# Interface mutations in a nanobody designed against an anti-sigma factor antagonist

## The starting design and its pose

The starting design was a 125-residue nanobody (VHH) modelled against a largely helical face of an anti-sigma factor antagonist from Actinomycetes. All structures were predicted, and every outcome reflects a computed assessment of the interface rather than a measurement.

Target sequence: MNLNVSTHAHHAVVRPEGRLTASGAPRLKQAIKKLIDDGNPRIVVDLAQTEFIDSSGLGALIGGLKAARLAEGDLRLAAASDSVKSVLKLTSLDRVLRDHPTVEAAFGDG

Starting nanobody: DVQLVESGGGLVQPGGSLRLSCAASGFTFSDAILGWFRQAPGKEREFIGAIRWSDGSSYYADSEQGRFTISRDNSKNTLYLQMNSLRPEDTAVYYCAKVEVKYDDDGVRFKAKYWGQGTLVTVSS

Folding the sequences together gives this model.
């Protein structure tokens, strides 16, 4: 799993590429924690190149959401595939992890 | 009474395919989540995947890597497991289950409340 991180004026973007599972979840957790500690509590997880997610990957997203909200920000998802959306629906995580069609849309709604 | 009855197990050669069925009754299907587990000889029971009956949304464990597909037929109250590219390591008793899904910051867990009797799949040349 490759992980791309970028920071912008009002949010940060983290893009995991490939399979978001036990082998990659710790790296995603660490990247999110560093962003928050560096003052970037508004985080978009860009799922455009995420091909699969399991329990460990979902745990990283849930933990990231909690940490971002404790820092008075938020964690939002963008560009989830149909298979990833299906996982979010089955687990009822779609109720708390807001998915958006694009990274630009995630914090752009006002 | 919840009833889950698996069928379709048997002997199959490596590289082959097999479809398992689970006839389900005795509960309200509209909010139900059903899943498949397996137990290989000498090993703990392993989660394969699950499907929400109402909308077909599904989740698969990482270990099977796309070889298995879960589906359901609402007109027959039947859950299916399609298994392709079978290997000797897939030899196990396969169980249908009615599950609950829970999550926290450690992940997502599928906890079986009701189990079927199991159906044996043997993959051997």
């Amino acid at each position: 799993m490759n992980l791309n991180v970028s920071t912008h004026a009002h949010h940060a973007v983290v893009r995991p590429e490939g399979r978001l599972t036990a082998s990659g979840a710790p790296r995603l957790k660490q990247a999110i924690k560093k962003l928050i500690d560096d003052g970037n509590p508004r985080i978009v997880v860009d799922l455009a190149q995420t091909e699969f997610i399991d329990s460990s990957g979902l745990g990283a997203l849930i933990g990231g959401l909690k940490a971002a909200r404790l820092a008075e920000g938020d964690l939002r998802l963008a560009a989830a595939s149909d298979s990833v959306k299906s996982v979010l629906k089955l687990t009822s995580l779609d109720r708390v992890l807001r998915d958006h069609p694009t990274v630009e849309a995630a914090f752009g709604d006002g | 009474d919840v009833q889950l009855v698996e069928s379709g197990g048997g002997l199959v050669q490596p590289g082959g395919s097999l479809r398992l069925s689970c006839a389900a009754s005795g509960f309200t299907f509209s909010d139900a989540i059903l899943g498949w587990f397996r137990q290989a000889p000498g090993k703990e029971r392993e989660f394969i995947g699950a499907i929400r009956w109402s909308d077909g949304s599904s989740y698969y464990a990482d270990s099977e890597q796309g070889r298995f597909t879960i589906s359901r037929d609402n007109s027959k109250n039947t859950l299916y497991l399609q298994m392709n590219s079978l290997r000797p390591e897939d030899t196990a008793v396969y169980y249908c289950a009615k599950v609950e899904v829970k999550y926290d910051d450690d992940g997502v867990r599928f906890k079986a409340k009701y189990w079927g009797q199991g159906t044996l799949v043997t993959v051997s040349s």

Numbering runs sequentially along each chain and follows no antibody scheme. The binder's CDR2 loop lay against target Ser86, Val87, Leu90 and Ser92 through Arg52, Ser57, Ser58 and Tyr59. In CDR3, Val101, Tyr103, Val108 and Phe110 covered a mostly nonpolar target surface that included Leu58, Ile62, Leu90, Thr91 and Leu93. Salt bridges joined binder Asp105 to target Lys66, and framework Asp62 to target Arg19.

Each mutant carried two binder mutations, so neither could be credited alone. Each was compared with the parent, meaning the best design at that point.

## CDR3 beside target Ile62 and Leu93

V101K+Y103D was predicted to diminish binding greatly. In the parent, Val101 rested on target Thr91, and Tyr103 on target Ile62 and Leu93. The mutant could not be placed reliably, possibly because charged groups are costly to strip of water against such a nonpolar patch.

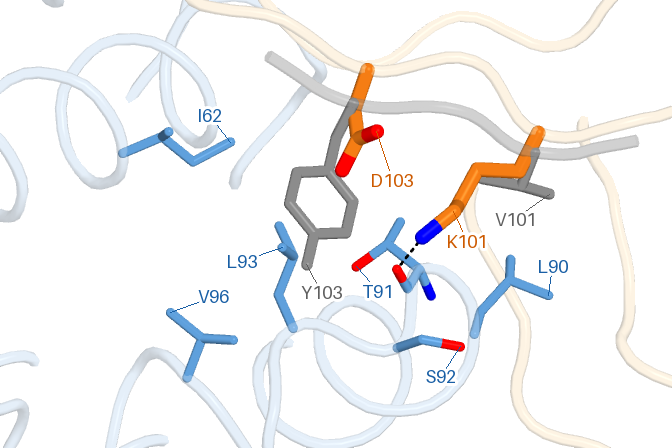
V101K+Y103D near target Ile62, Thr91 and Leu93, with old side chains in gray, new ones in orange and target residues in blue. Throughout, dashed lines are the polar contacts of just the one model drawn; the text follows the consensus of the predictions, so the two can differ.

D55M+Y103Q was inferior by the score. Binder Met55 packed against target Lys89, which the aspartate had only grazed, while Gln103 kept the tyrosine's partners and added a hydrogen bond to the target Thr91 backbone. These gains did not explain the decline, although removing a negative charge near a lysine may have contributed.

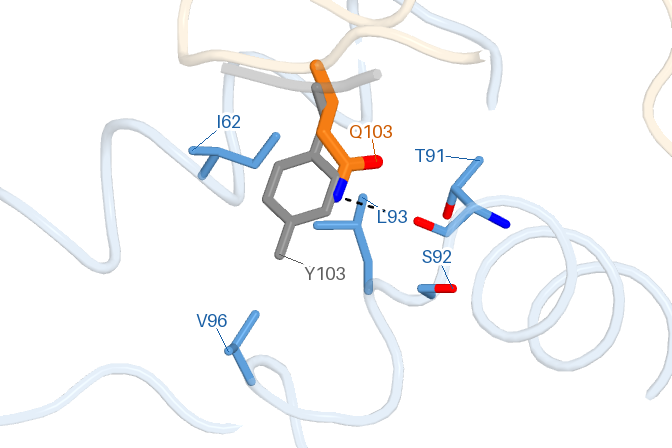
Y103Q beside target Ile62, Thr91 and Leu93.

## CDR2 and CDR3 around target Ser86 and Leu90

S57N+G107S was expected to leave binding about the same, and it was not kept. Binder Asn57 added a hydrogen bond to target Ser86 and packing on Lys89, while Ser107 stayed peripheral. Binder Asp106 gained a salt bridge to target Lys29, but Val108 lost its contact with target Thr91, so gains and losses may have cancelled.

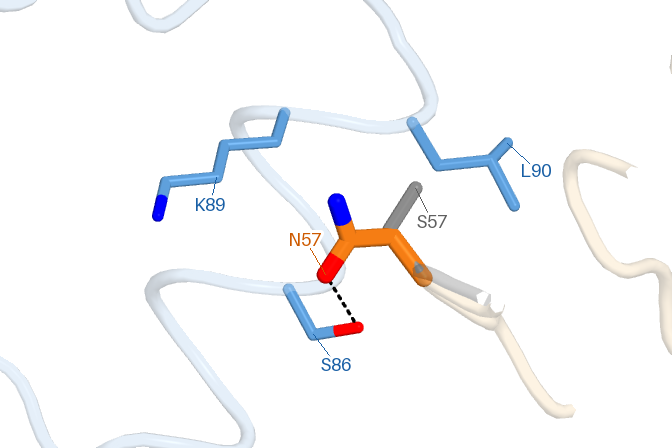
S57N with target Ser86, Lys89 and Leu90.

S58H+Y59R was expected to hurt binding. Binder position 58 still bonded to target Ser86 through its main chain. Tyr59, however, had packed on target Asp54, Val87 and Leu90 and bonded to the Ser55 backbone, whereas arginine only brushed them. That loss, along with the broken salt bridge to target Arg19, probably outweighed new contacts from binder Ile33 and Arg52.

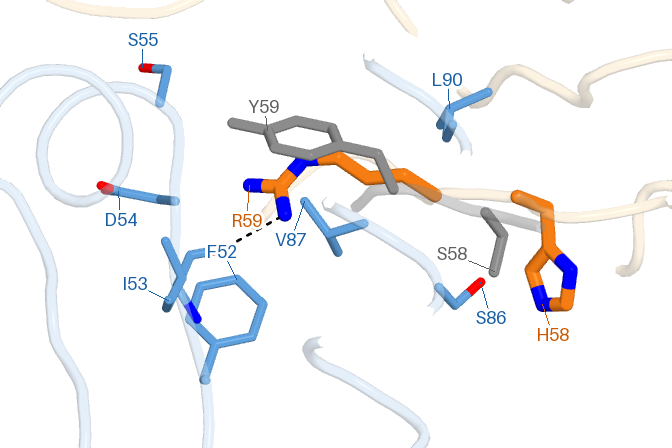
S58H+Y59R among target Asp54, Ser55, Ser86, Val87 and Leu90.

By the score, A50I+G107Q was far inferior. Binder Ala50 had only skimmed target Leu90, as Gly107 had target Ser55 and Gly59. No dependable pose emerged for the mutant, and one or both sites may have lacked room for so large a side chain.

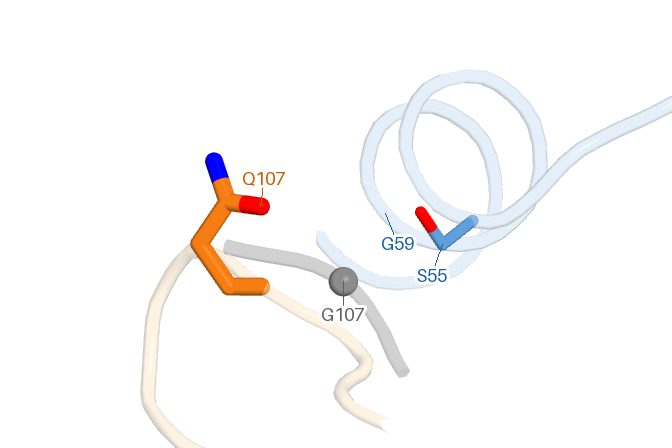
G107Q next to target Ser55 and Gly59.

R52S+F110L was predicted to diminish binding sharply. Binder Arg52 had formed hydrogen bonds to target Ser92 and the Leu90 backbone, while Phe110 packed on that same leucine. The mutant's placement was uncertain, but serine lacks arginine's reach and leucine lacks a broad aromatic face, so both holds on Leu90 may have weakened.

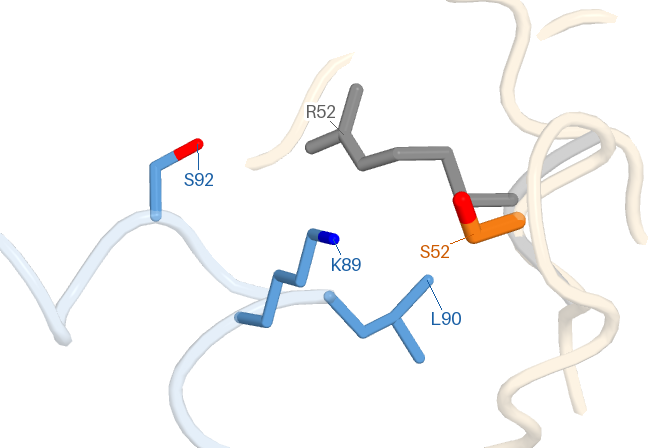
R52S facing target Lys89, Leu90 and Ser92.

S58N+F110P was expected to hurt considerably, and it gave no trustworthy pose. Asparagine could in principle have kept the main-chain bond to target Ser86. Proline seemed the likelier cause, since it removed the ring lying on target Leu90 and would constrain the CDR3 backbone.

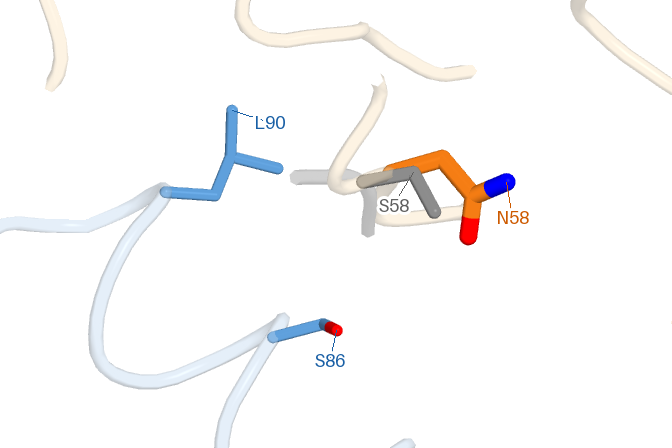
S58N alongside target Ser86 and Leu90.

## CDR3 along the helix from target Ser55 to Lys66

Y103T+D106G was predicted to boost binding and became the parent. The smaller Thr103 kept contact with target Leu93 but gave up Ile62, and Gly106, like the aspartate, hardly met target Ser55 and Gly59. Binder Ile33 gained packing on target Leu90, while Val101 left target Thr91. The contacts offered no clear explanation, though less bulk and a flexible glycine may have let the loop settle better.

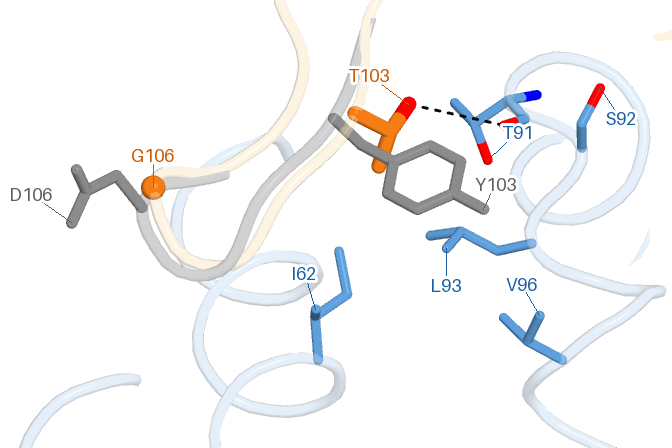
Y103T+D106G with target Ile62, Thr91 and Leu93.

D104G+V108I was far inferior to the new parent by the score. Ile108 reproduced valine's main-chain bond to target Ser55 and its packing on Ser55, Leu58 and Thr91, and binder position 104 remained marginal. The unchanged contacts left the drop unexplained. Asp104 may have supported the loop's shape, or isoleucine may have fitted less comfortably.

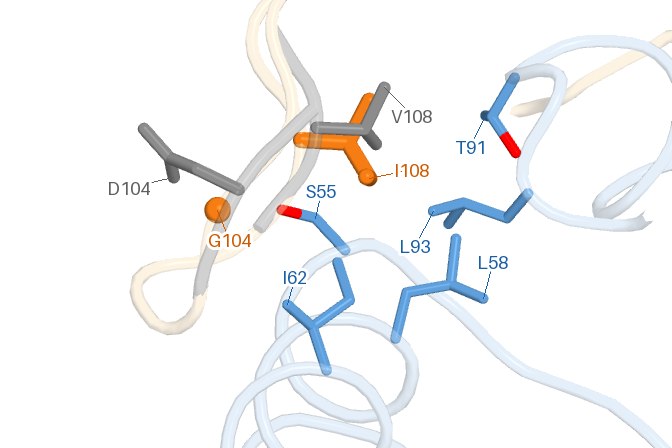
D104G+V108I against target Ser55, Leu58, Ile62 and Thr91.

T103I+D104S was expected to hurt binding severely. Ile103 met target Leu93 as threonine had, and Ser104 stayed at the fringe. Although binder Arg52 gained packing on target Leu90, Ile33 lost it, and Asp105 came away from target Ile62. These indirect changes suggested a less favorable seating of the loops.

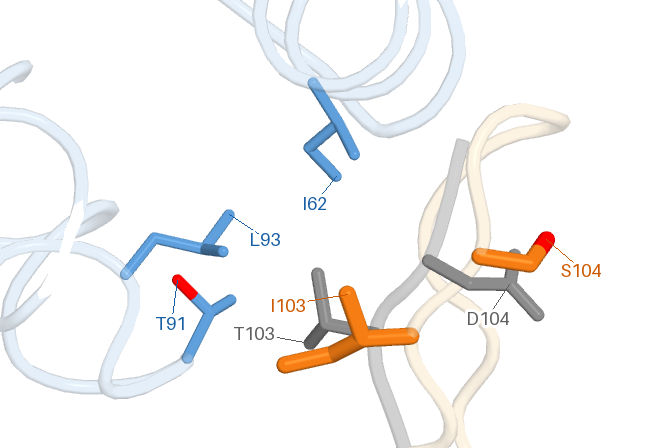
T103I+D104S near target Ile62, Thr91 and Leu93.

## CDR2 beside target Lys89

A50V+S57T was predicted to diminish binding substantially. Val50 still scarcely reached target Leu90, and Thr57 lacked the packing on target Lys89 that serine made in this parent. Binder Asp55 gained a salt bridge to that lysine, but Arg52 brought a like charge close to it. Lost hydrogen bonds from binder Arg52 and Ser58, to target Leu90 and Ser86 respectively, suggested that the branched side chains had displaced CDR2.

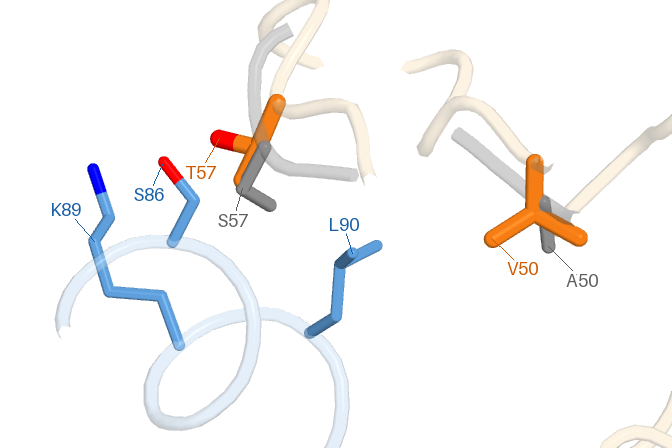
A50V+S57T beside target Ser86, Lys89 and Leu90.

S57T+F110I was markedly inferior by the score, and its binding mode was unresolved. Both original binder residues had touched target Leu90. Their replacements branch close to the backbone and may have fitted poorly around that leucine, particularly without the aromatic ring.

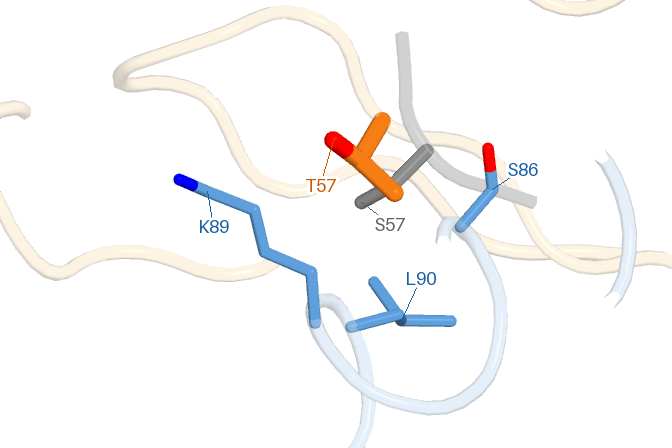
S57T with target Ser86, Lys89 and Leu90.

## The nonpolar surface around target Leu58 and Leu90

T103I+V108I was expected to hurt. Ile103 spread beyond target Leu93 to Leu58, Ile62 and Thr91, and Ile108 retained valine's contacts, but binder Ile33 lost its hold on target Leu90. Wider nonpolar contact was therefore not enough, perhaps because extra bulk in CDR3 disturbed the fit elsewhere.

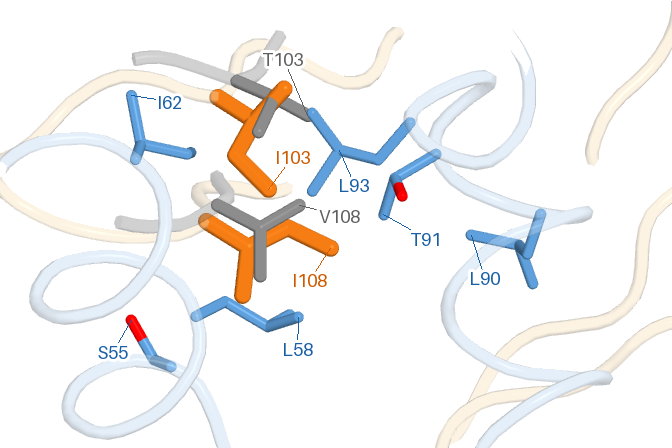
T103I+V108I among target Leu58, Ile62, Thr91 and Leu93.

For V108N+F110V, binding was predicted to diminish steeply. In the parent, Val108 sat on target Ser55, Leu58 and Thr91, and Phe110 on target Leu90. No credible complex was obtained, plausibly because a polar amide and a shortened side chain covered this surface poorly.

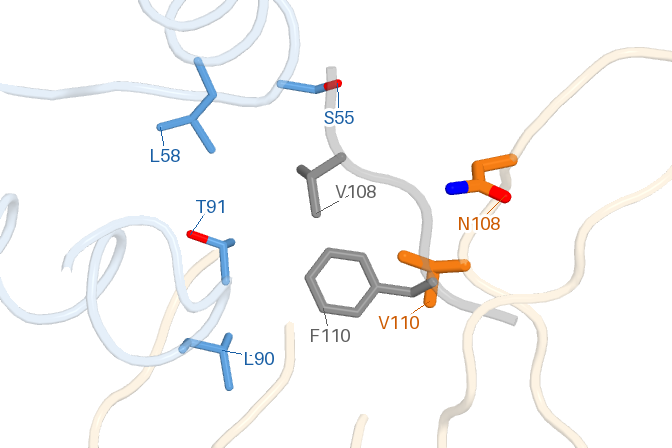
V108N+F110V laid onto the parent's pose, with target Ser55, Leu58, Leu90 and Thr91.

I33Y+G106M was superior by the score and was carried forward. In CDR1, Tyr33 kept the packing on target Leu90 and added a hydrogen bond to its backbone, which an isoleucine side chain cannot make. Binder Arg52 traded its own bond to that backbone for packing, Thr103 reached target Thr91, and Asp62 added a main-chain bond to target Arg19. Met106 made only glancing contact, so the tyrosine was the more plausible contributor.

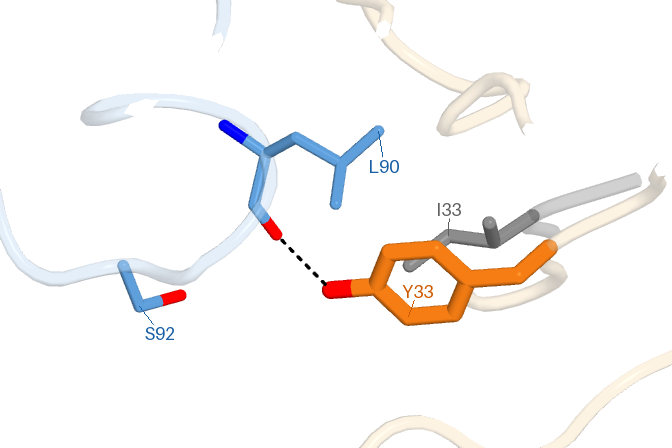
I33Y next to target Leu90 and Ser92.

## Contacts with target Ser55, Lys66 and Ser86

Y59F+D105Y was expected to hurt greatly relative to this parent. Phenylalanine lacked the hydroxyl available to Tyr59 for bonding to the target Ser55 backbone, and Tyr105 lacked the charge that had paired with target Lys66. The mutant had no reliable pose, consistent with losing polar anchors in both loops.

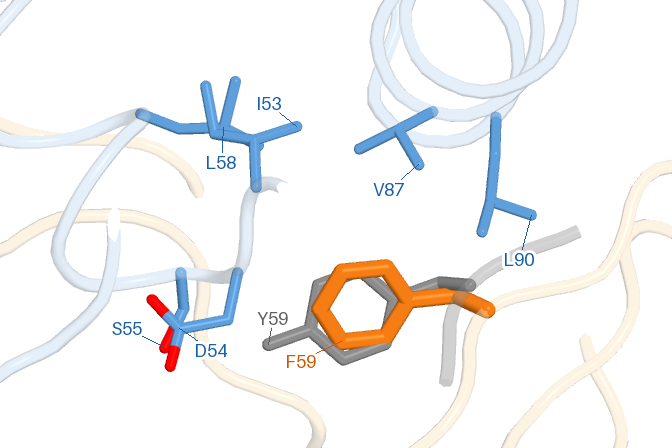
Y59F amid target Asp54, Ser55, Val87 and Leu90.

By the score, S58R+Y59T was much inferior. Arg58 preserved the main-chain bond to target Ser86. Thr59 still touched target Val87 and Leu90 but lost Asp54 and the bond to Ser55, and binder Thr103 left target Thr91. Threonine was probably too short to span the site as tyrosine had.

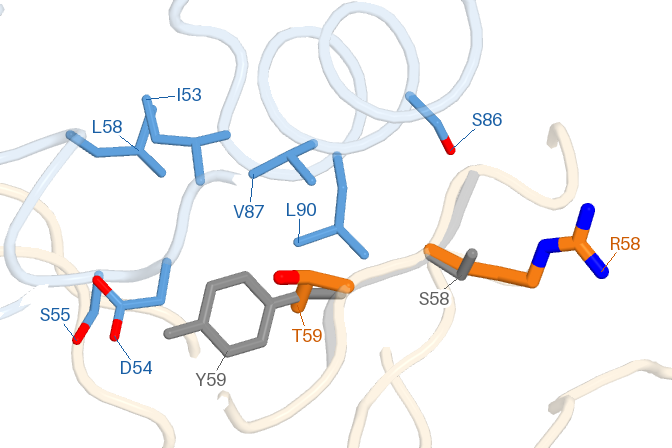
S58R+Y59T with target Asp54, Ser55, Ser86, Val87 and Leu90.

S58T+D104S was predicted to diminish binding strongly and yielded no convincing pose. The parent's contacts gave little explanation, as Ser58 bonded to target Ser86 through its main chain and Asp104 only skirted target Gly59 and Ile62. An effect on loop conformation was possible.

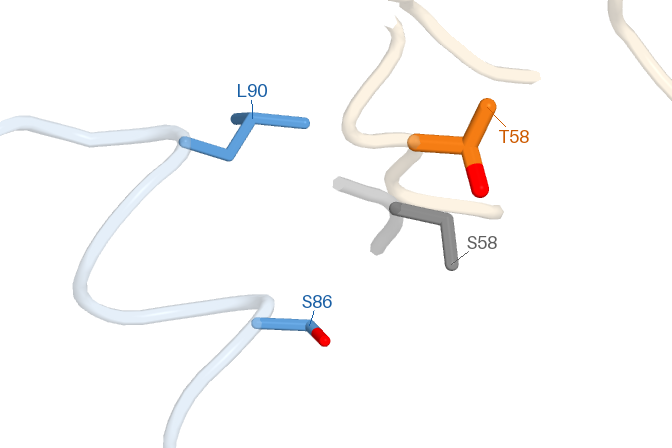
S58T near target Ser86 and Leu90.

Y59R+D105H was expected to hurt heavily, and the complex could not be modelled with confidence. Arginine removed the ring that had packed on target Asp54, Val87 and Leu90. Histidine, which is mostly neutral, was unlikely to replace aspartate's salt bridge to target Lys66.

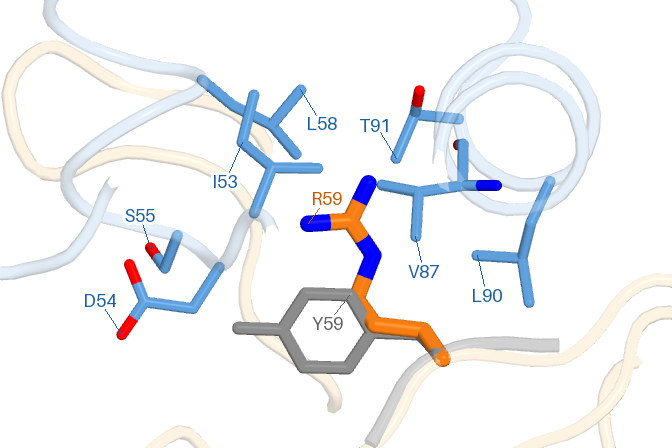
Y59R laid onto the parent's pose, beside target Asp54, Ser55, Val87 and Leu90.

## The whole interface

The best design carried I33Y+Y103T+D106M, with position 106 having passed through glycine. It was far superior to the start by the score, and its interface was predicted with confidence.

Final nanobody: DVQLVESGGGLVQPGGSLRLSCAASGFTFSDAYLGWFRQAPGKEREFIGAIRWSDGSSYYADSEQGRFTISRDNSKNTLYLQMNSLRPEDTAVYYCAKVEVKTDDMGVRFKAKYWGQGTLVTVSS

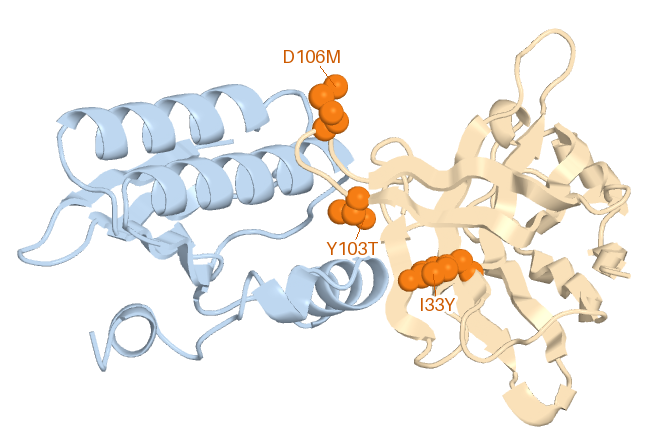
The final complex, with the target in pale blue, the binder in pale orange and side chains that differ from the start as orange spheres.

The predictions favored a binder that enclosed target Leu90 with aromatic side chains and hydrogen-bonded to the nearby backbone. Binder Tyr33, Tyr59 and Phe110 supplied the rings, with Tyr59 also reaching target Ser55. The long Arg52 bonded to target Lys89 and Ser92, and the small Ser57 to target Leu90. In CDR3, compact Thr103 and Val108 suited the surface formed by target Leu58, Thr91 and Leu93, while peripheral position 106 accommodated glycine or methionine. Acidic binder residues at 62 and 105 paired with target Arg19 and Lys66.

Within the limits of paired mutations, the predictions argued against replacing binder Arg52, Tyr59, Asp105, Val108 or Phe110, enlarging Ala50, or charging positions 101 and 103 together. Threonine at 57 and isoleucine at 103 were also disfavored. Binder Ser58 and Asp104 appeared worth keeping despite little side-chain contact, and added contacts alone did not ensure better predicted binding.